# Antibody Fv variants against a glyoxalase-like domain protein

The target was a bacterial glyoxalase-like domain protein: MNNKYRYHHLGIPTTIPVDGEKYLPDYKIYHCGYEDSEFGIEWMRYESDCKLPEIVKTIPHVAFEVDNIFDAIKGRKVIIEPNSPSDGVIVAFIEENGAPIELIQTKK

The starting Fv, numbered sequentially along each chain, was: VH: QVQLVQSGAEVKKPGSSVKVSCKASGYNFLSGAISWVRQAPGQGLEWIGGIWPDFDLPNYNAKFQGRVTITVDKSTTTAYMELSSLRSEDTAVYFCARNAIGYFRNELDVWGQGTTVTVSS VL: DIQMTQSPSSLSASVGDRVTITCKASQSIDAFLAWYQQKPGKAPKFLIYAADSRASGVPDRFSGSGSGTDFTLTISSLQPEDFATYFCQQTFFLPKTFGQGTKLEIK

Predicted complex (target, then binder):
Amino acid sequence: MNNKYRYHHLGIPTTIPVDGEKYLPDYKIYHCGYEDSEFGIEWMRYESDCKLPEIVKTIPHVAFEVDNIFDAIKGRKVIIEPNSPSDGVIVAFIEENGAPIELIQTKK
Amino acid sequence: QVQLVQSGAEVKKPGSSVKVSCKASGYNFLSGAISWVRQAPGQGLEWIGGIWPDFDLPNYNAKFQGRVTITVDKSTTTAYMELSSLRSEDTAVYFCARNAIGYFRNELDVWGQGTTVTVSS
Amino acid sequence: DIQMTQSPSSLSASVGDRVTITCKASQSIDAFLAWYQQKPGKAPKFLIYAADSRASGVPDRFSGSGSGTDFTLTISSLQPEDFATYFCQQTFFLPKTFGQGTKLEIK
Repeated sequence: MNNKYRYHHLGIPTTIPVDGEKYLPDYKIYHCGYEDSEFGIEWMRYESDCKLPEIVKTIPHVAFEVDNIFDAIKGRKVIIEPNSPSDGVIVAFIEENGAPIELIQTKK
Repeated sequence: QVQLVQSGAEVKKPGSSVKVSCKASGYNFLSGAISWVRQAPGQGLEWIGGIWPDFDLPNYNAKFQGRVTITVDKSTTTAYMELSSLRSEDTAVYFCARNAIGYFRNELDVWGQGTTVTVSS
Repeated sequence: DIQMTQSPSSLSASVGDRVTITCKASQSIDAFLAWYQQKPGKAPKFLIYAADSRASGVPDRFSGSGSGTDFTLTISSLQPEDFATYFCQQTFFLPKTFGQGTKLEIK
């Protein structure tokens, strides 16, 4: 692993409610846990009318921090363009070898 | 109330530059991106580029790469778009607009009033 | 770049009519589509995101549908203030791209 991509978390889809999950009503997603997980494991449960791409809802994703998200997506198969889920964070999704990769840029 | 207020109309000669300002208020300027979009007379909308103010991180439509610079002044919560090497085809109304804040949101939810730029000799 | 094609280019209708405007993407954009209304001399006004979700304050006579490549905006009962130009926008790929617009005129 090079310094260009720094491991952040593994996101795993589930259909089964997880204790301590939190709901994002605008996106119809329940999520739980990478902040409390030593190895950065996040569980994601998607409601049936969640509008995210099927690949994101059905296949686990690995997330990496990057220094510049537009450089990181250049020449890649982008499946969700850069957007901000919270202050000081930009995220995007690309597809690599049939799986979703999340790219995260945080304020230094 | 969220508001984007733009600078006034400009008349420019071919080959010159124009710099349009967009003053944001009523929300945390650092929370999300500002986009620039133009509309030629009687035409549709064209995205020029945008900027993420908290990161000072611009991105541009390749069509404008090399001619456009988008910047911010965080202390005045103002975004700027400068377009150089102007041609008559650049005559348009130029809008700033806020990208909606939130996960997977990139639509333009608040628009400035527009700035008319006329390029003529 | 993703091309967004709207149909029809223009449309005449009466107050109270139901109208449908279509928008077609050159490749799948899942449900990542927004709709805007623009009156002459004004900035566009945000109406719908995620293909079918109304922005705050938008009347429920406006509805959107579709996914993949084919999308519609429906106005169930036209009001006088609805005569405007409507644009779709895909929010899935960069650069952001818009449909060419559909002008809705009073008959």

All structures and binding outcomes here were computed, not measured.

## Round 1: VH phenylalanine 55 to aspartate

In CDR-H2, VH Phe55 lay against target Gly88, Val89, Ile90, Gln105, Thr106 and Lys107. The predicted call for aspartate was far worse, so the starting design stayed. No reliable pose emerged, but a small, charged side chain probably could not replace the ring's broad packing.

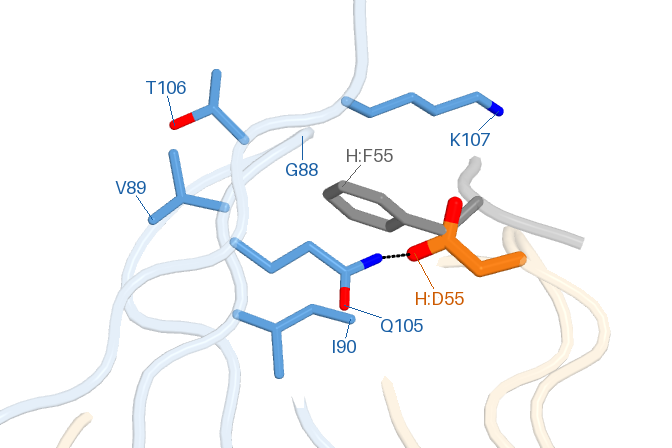
VH phenylalanine 55 (gray) to aspartate (orange), with target Gly88 to Ile90 and Gln105 to Lys107 in blue. In every panel, a dashed line is a polar contact in that particular model; the discussion ignores those that don't recur across predictions.

## Round 2: VH glycine 102 to serine

VH Gly102 in CDR-H3 shared a backbone hydrogen bond with target Ser84. With serine, the Fv was expected to bind much as before, and the mutation was set aside. Serine kept that bond and added one to target Asp26, perhaps offset by VH Tyr103 losing its backbone bond to target Tyr27.

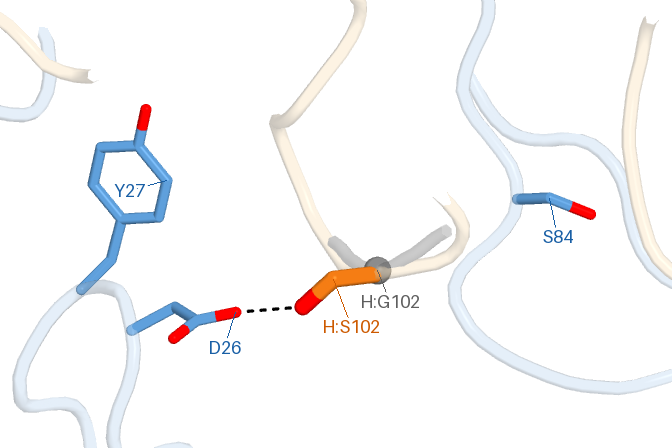
VH glycine 102 to serine, with target Asp26, Tyr27 and Ser84.

## Round 3: VL aspartate 30 to asparagine

VL Asp30 in CDR-L1 rested on target Pro53. In predicted binding, the asparagine variant was improved, and it became the current lead. Asparagine touched the same proline, while VL Asp52 gained packing against target Lys51 and VH Tyr103 lost contact with target Tyr27. A neutral amide may have suited the nonpolar proline better than a charge did.

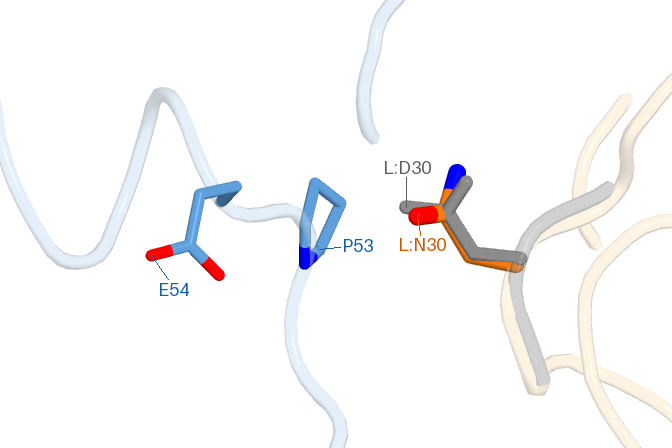
VL aspartate 30 to asparagine, with target Pro53 and Glu54.

## Round 4: VH glycine 102 to tryptophan

Tryptophan replaced VH Gly102, the backbone partner of target Ser84. The computed call was worse than the current lead. The backbone bond survived and the indole met target Asp26, but VL Asp52 lost its packing on target Lys51. Since serine had been tolerated, bulk was the likely problem.

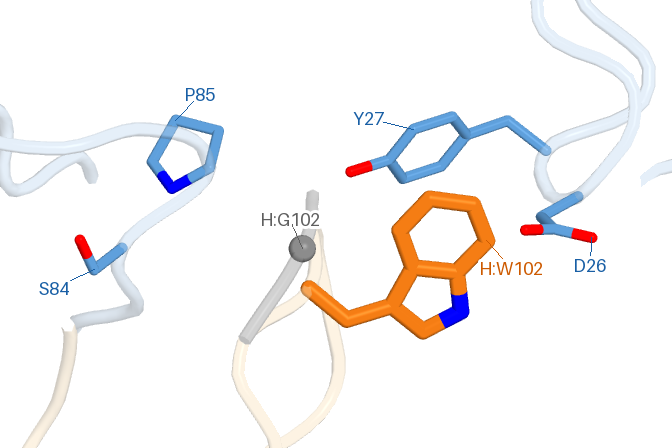
VH glycine 102 to tryptophan, with target Asp26, Tyr27, Ser84 and Pro85.

## Round 5: VH leucine 57 to isoleucine, VL alanine 31 to glycine, VL phenylalanine 32 to tyrosine

VH Leu57 in CDR-H2 touched target Phe70; in CDR-L1, VL Ala31 met target Lys51 and VL Phe32 met target Pro53 and Ile80. With these mutations, the Fv was predicted to bind less avidly. Isoleucine still reached Phe70, but glycine made no stable contact and tyrosine kept only Pro53. Thinner CDR-L1 packing may have mattered, though no mutation was tested alone.

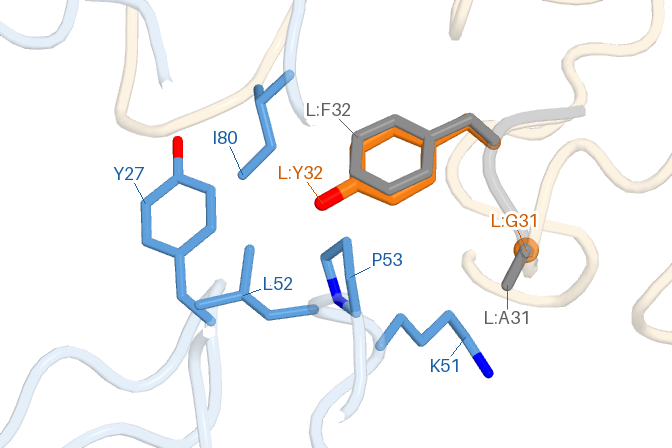
VL phenylalanine 32 to tyrosine and alanine 31 to glycine, with target Lys51, Pro53 and Ile80.

## Round 6: VH serine 31 to tyrosine, VH tyrosine 103 to leucine, VL threonine 91 to serine

VH Ser31 (CDR-H1) hydrogen-bonded to target Asp87, VH Tyr103 (CDR-H3) lay against target Leu24 and Pro85, and VL Thr91 (CDR-L3) grazed target Glu81. Modelled binding was impaired in this variant. The new tyrosine packed against target Ser86 and Asp87 without the hydrogen bond, leucine kept only Pro85, and serine still grazed Glu81. This round alone could not separate their effects.

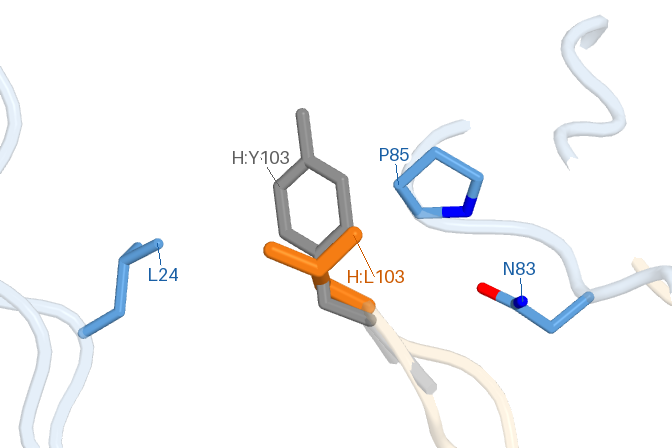
VH tyrosine 103 to leucine, with target Leu24, Asn83 and Pro85.

## Round 7: VH phenylalanine 104 to glutamine

VH Phe104 in CDR-H3 sat among target Tyr27, Ile29, Leu52, Ile80 and Phe93, with a backbone hydrogen bond to target Asn83. The prediction for glutamine came out worse. It kept the bond but packed against only Leu52 and Ile80, suggesting that a polar amide filled this hydrophobic pocket poorly.

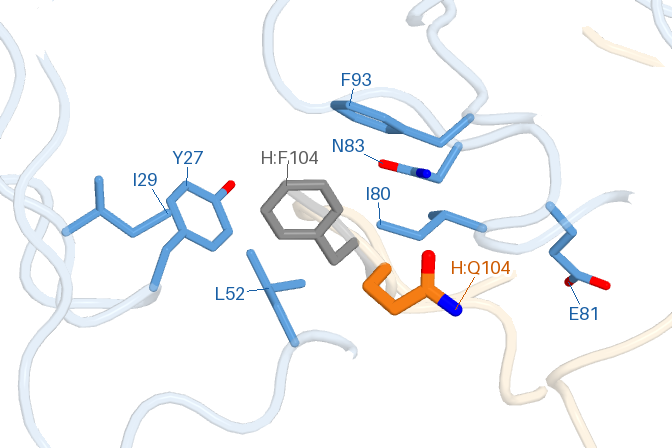
VH phenylalanine 104 to glutamine, with target Tyr27, Ile29, Leu52, Ile80 and Phe93.

## Round 8: VH tyrosine 103 to leucine

VH Tyr103, which touched target Leu24 and Pro85, was now mutated alone. With leucine, the Fv was expected to bind about as well as the current lead, which stayed. Leucine retained only Pro85, so the ring appeared dispensable. The decline in round 6 therefore probably involved one or both of the other mutations.

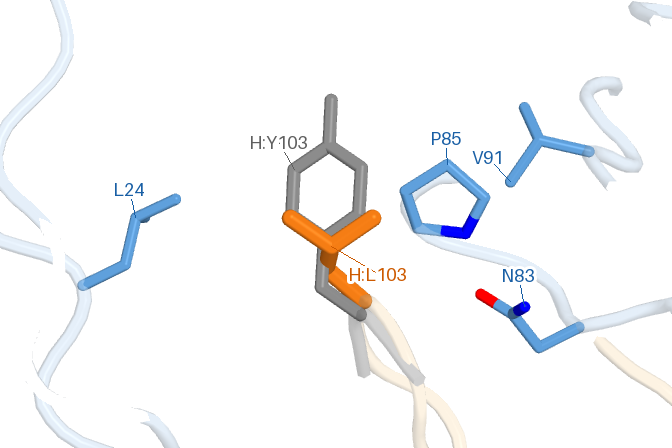
VH tyrosine 103 to leucine, with target Leu24, Asn83, Pro85 and Val91.

## Round 9: VL lysine 96 to phenylalanine

VL Lys96 in CDR-L3 had formed a salt bridge with target Glu81 at the start, but had no consistent contact in the current lead. Predicted binding improved with phenylalanine, and the mutation was carried forward. The ring packed against Glu81, and VH Phe104 gained a backbone hydrogen bond to target Tyr27. Steady packing may have been worth more than an unreliable charge pair.

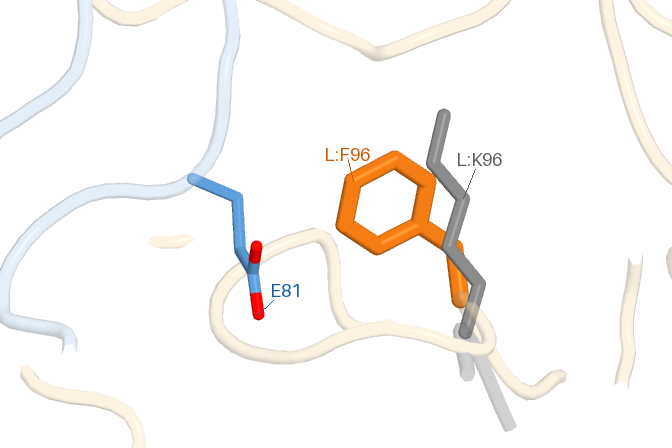
VL lysine 96 to phenylalanine, with target Glu81.

## Round 10: VH glycine 32 to leucine

VH Gly32 in CDR-H1 only brushed target Ser84. For leucine, the computed call was worse. It found no lasting contact, and hydrogen bonds from VH Asn28 to target Asp87 and VH Asp54 to target Lys107 disappeared. The added bulk may have displaced the surrounding loops.

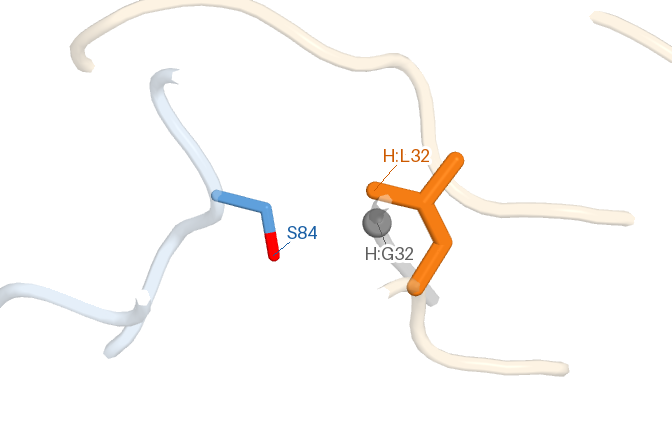
VH glycine 32 to leucine, with target Ser84.

## Round 11: VH phenylalanine 104 to tryptophan

VH Phe104 filled its hydrophobic pocket, with backbone bonds to target Tyr27 and Asn83. With tryptophan, the Fv was predicted to bind much as before, and phenylalanine stayed. The indole lost the Tyr27 bond and target Phe93 but still packed against target Tyr27, Ile29, Leu52 and Ile80. A larger aromatic apparently served about equally well.

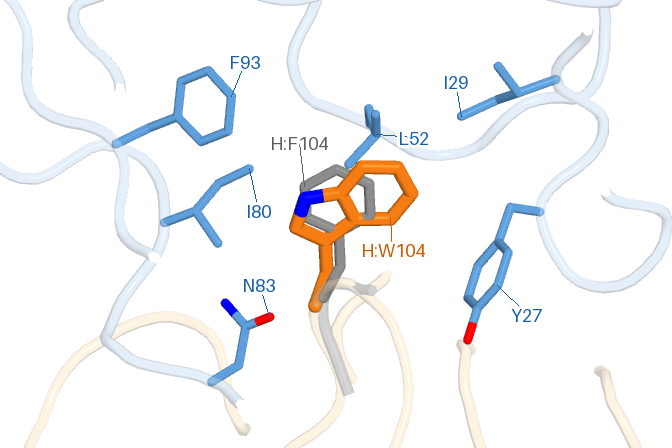
VH phenylalanine 104 to tryptophan, with target Tyr27, Ile29, Leu52, Ile80 and Phe93.

## Round 12: VH phenylalanine 55 to proline, asparagine 59 to serine and tyrosine 103 to isoleucine

VH Phe55 covered target Gly88, Ile90 and Gln105 to Lys107, VH Asn59 (CDR-H2) touched target Phe70, and VH Tyr103 met target Leu24 and Pro85. Modelled binding was severely impaired. Serine and isoleucine preserved their predecessors' contacts, whereas proline reached only Gln105. That made proline the likeliest cause, though it was not tested alone.

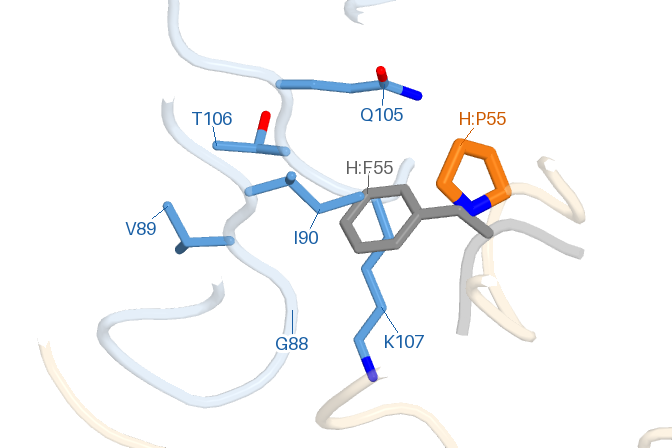
VH phenylalanine 55 to proline, with target Gly88 to Ile90 and Gln105 to Lys107.

## Round 13: VH phenylalanine 104 to leucine

Leucine replaced VH Phe104 among target Tyr27, Ile29, Leu52, Ile80 and Phe93. The predicted call was far worse. Like glutamine, leucine packed against only Leu52 and Ile80. Hydrophobicity alone seemed insufficient, as only the aromatic side chains spanned the pocket.

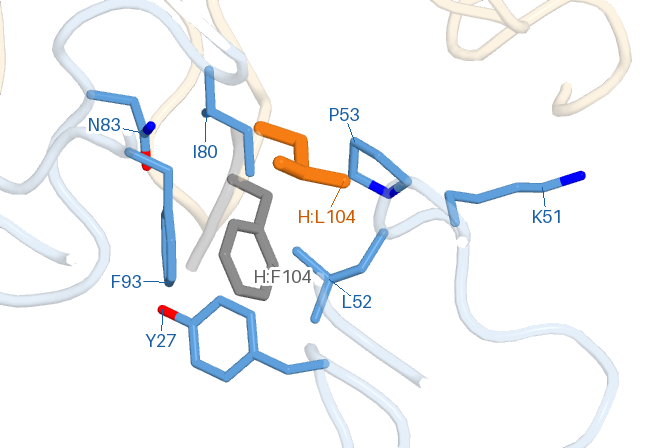
VH phenylalanine 104 to leucine, with target Tyr27, Leu52, Ile80 and Phe93.

## Round 14: VH tryptophan 52 to asparagine

VH Trp52 in CDR-H2 lay against target Phe70, Pro82 and Ile90 and hydrogen-bonded to target Ser84. With asparagine, the Fv was expected to bind about as avidly, and the current lead stayed. Asparagine touched only Ile90, so the contacts did not explain this tolerance.

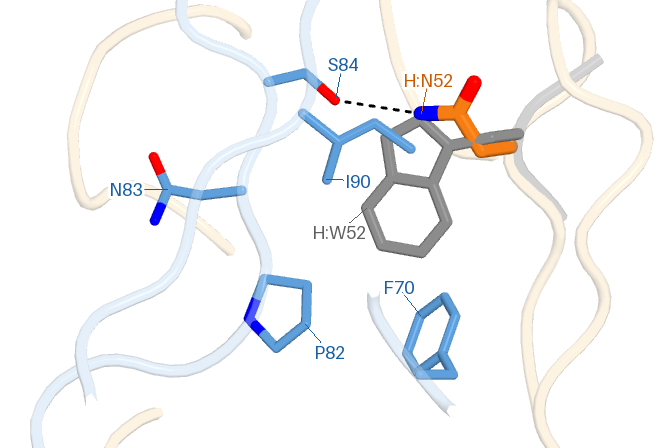
VH tryptophan 52 to asparagine, with target Phe70, Pro82, Ser84 and Ile90.

## Round 15: VH phenylalanine 55 to aspartate

This mutation recurred on the current lead, where VH Phe55 covered target Gly88, Ile90 and Gln105 to Lys107. Computed binding was impaired. In a shifted pose, aspartate touched target Phe70 and hydrogen-bonded to Gln105, while VH Asp54 lost its salt bridge and backbone bond to Lys107. The new contacts apparently could not make up for the ring.

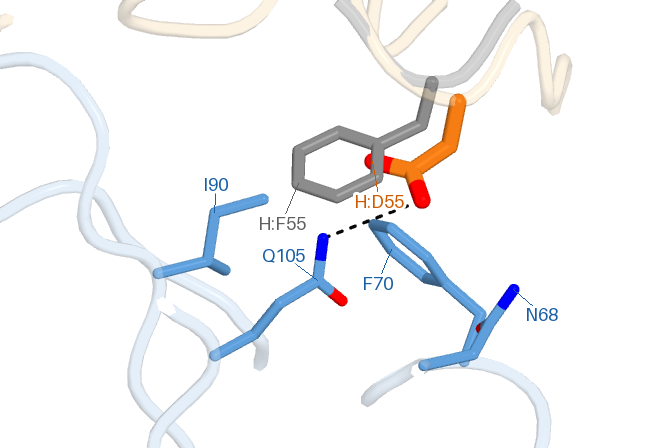
VH phenylalanine 55 to aspartate, with the old binder laid onto the new pose beside target Asn68, Phe70, Ile90 and Gln105.

## Round 16: VH tryptophan 52 to phenylalanine, VH glycine 102 to serine, VL phenylalanine 93 to glutamine

VH Trp52 touched target Phe70, Pro82 and Ile90 and, like VH Gly102, hydrogen-bonded to target Ser84. VL Phe93 in CDR-L3 skimmed target Val78 and Glu81. With these mutations, the Fv was predicted to bind more avidly, and all three were kept.

Phenylalanine extended the packing to target Asn83 and Ser84, serine bonded to target Asp26, and glutamine skimmed Glu81. Both old bonds to Ser84 were lost, but VH Gly32 gained one. Serine alone had been neutral on the starting design, and the gain could be credited only to the combination.

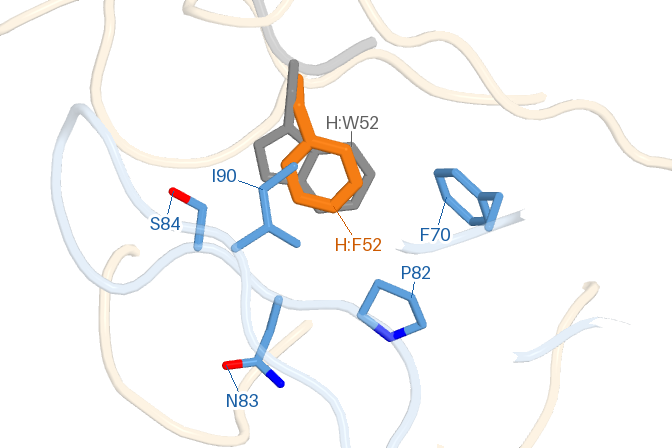
VH tryptophan 52 to phenylalanine, with target Phe70, Pro82, Asn83, Ser84 and Ile90.

## The final design and what the predictions favored

The round 16 variant was best overall, with predicted binding far better than the start. It carried VH Phe52 and Ser102 and VL Asn30, Gln93 and Phe96: VH: QVQLVQSGAEVKKPGSSVKVSCKASGYNFLSGAISWVRQAPGQGLEWIGGIFPDFDLPNYNAKFQGRVTITVDKSTTTAYMELSSLRSEDTAVYFCARNAISYFRNELDVWGQGTTVTVSS VL: DIQMTQSPSSLSASVGDRVTITCKASQSINAFLAWYQQKPGKAPKFLIYAADSRASGVPDRFSGSGSGTDFTLTISSLQPEDFATYFCQQTFQLPFTFGQGTKLEIK

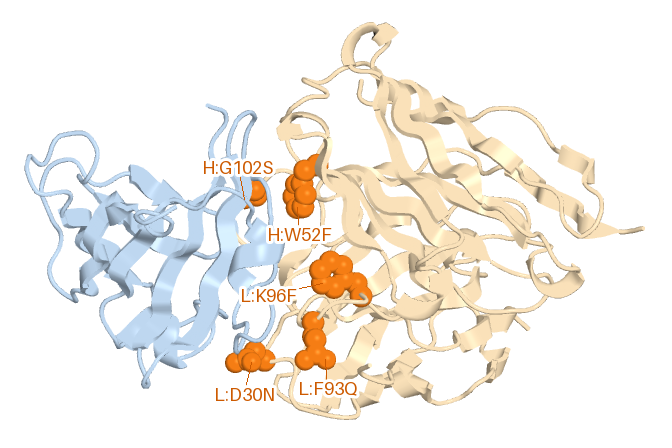
The final complex, with the target pale blue, the binder pale orange and side chains that differ from the start as orange spheres.

The predictions favored two aromatic anchors: phenylalanine at VH 55, across the target strands bearing Ile90 and Gln105, and phenylalanine or tryptophan at VH 104, in the pocket around target Leu52 and Ile80. They also preferred neutral VL Asn30 beside target Pro53 and aromatic VL Phe96 against target Glu81 to the original charged residues.

VH 52 and 103 tolerated smaller side chains, while VH Phe52, VH Ser102 and VL Gln93 were favored as a set. The predictions argued against replacing either anchor with a nonaromatic residue, placing bulky side chains at VH 32 or 102 and, less certainly, thinning the CDR-L1 packing.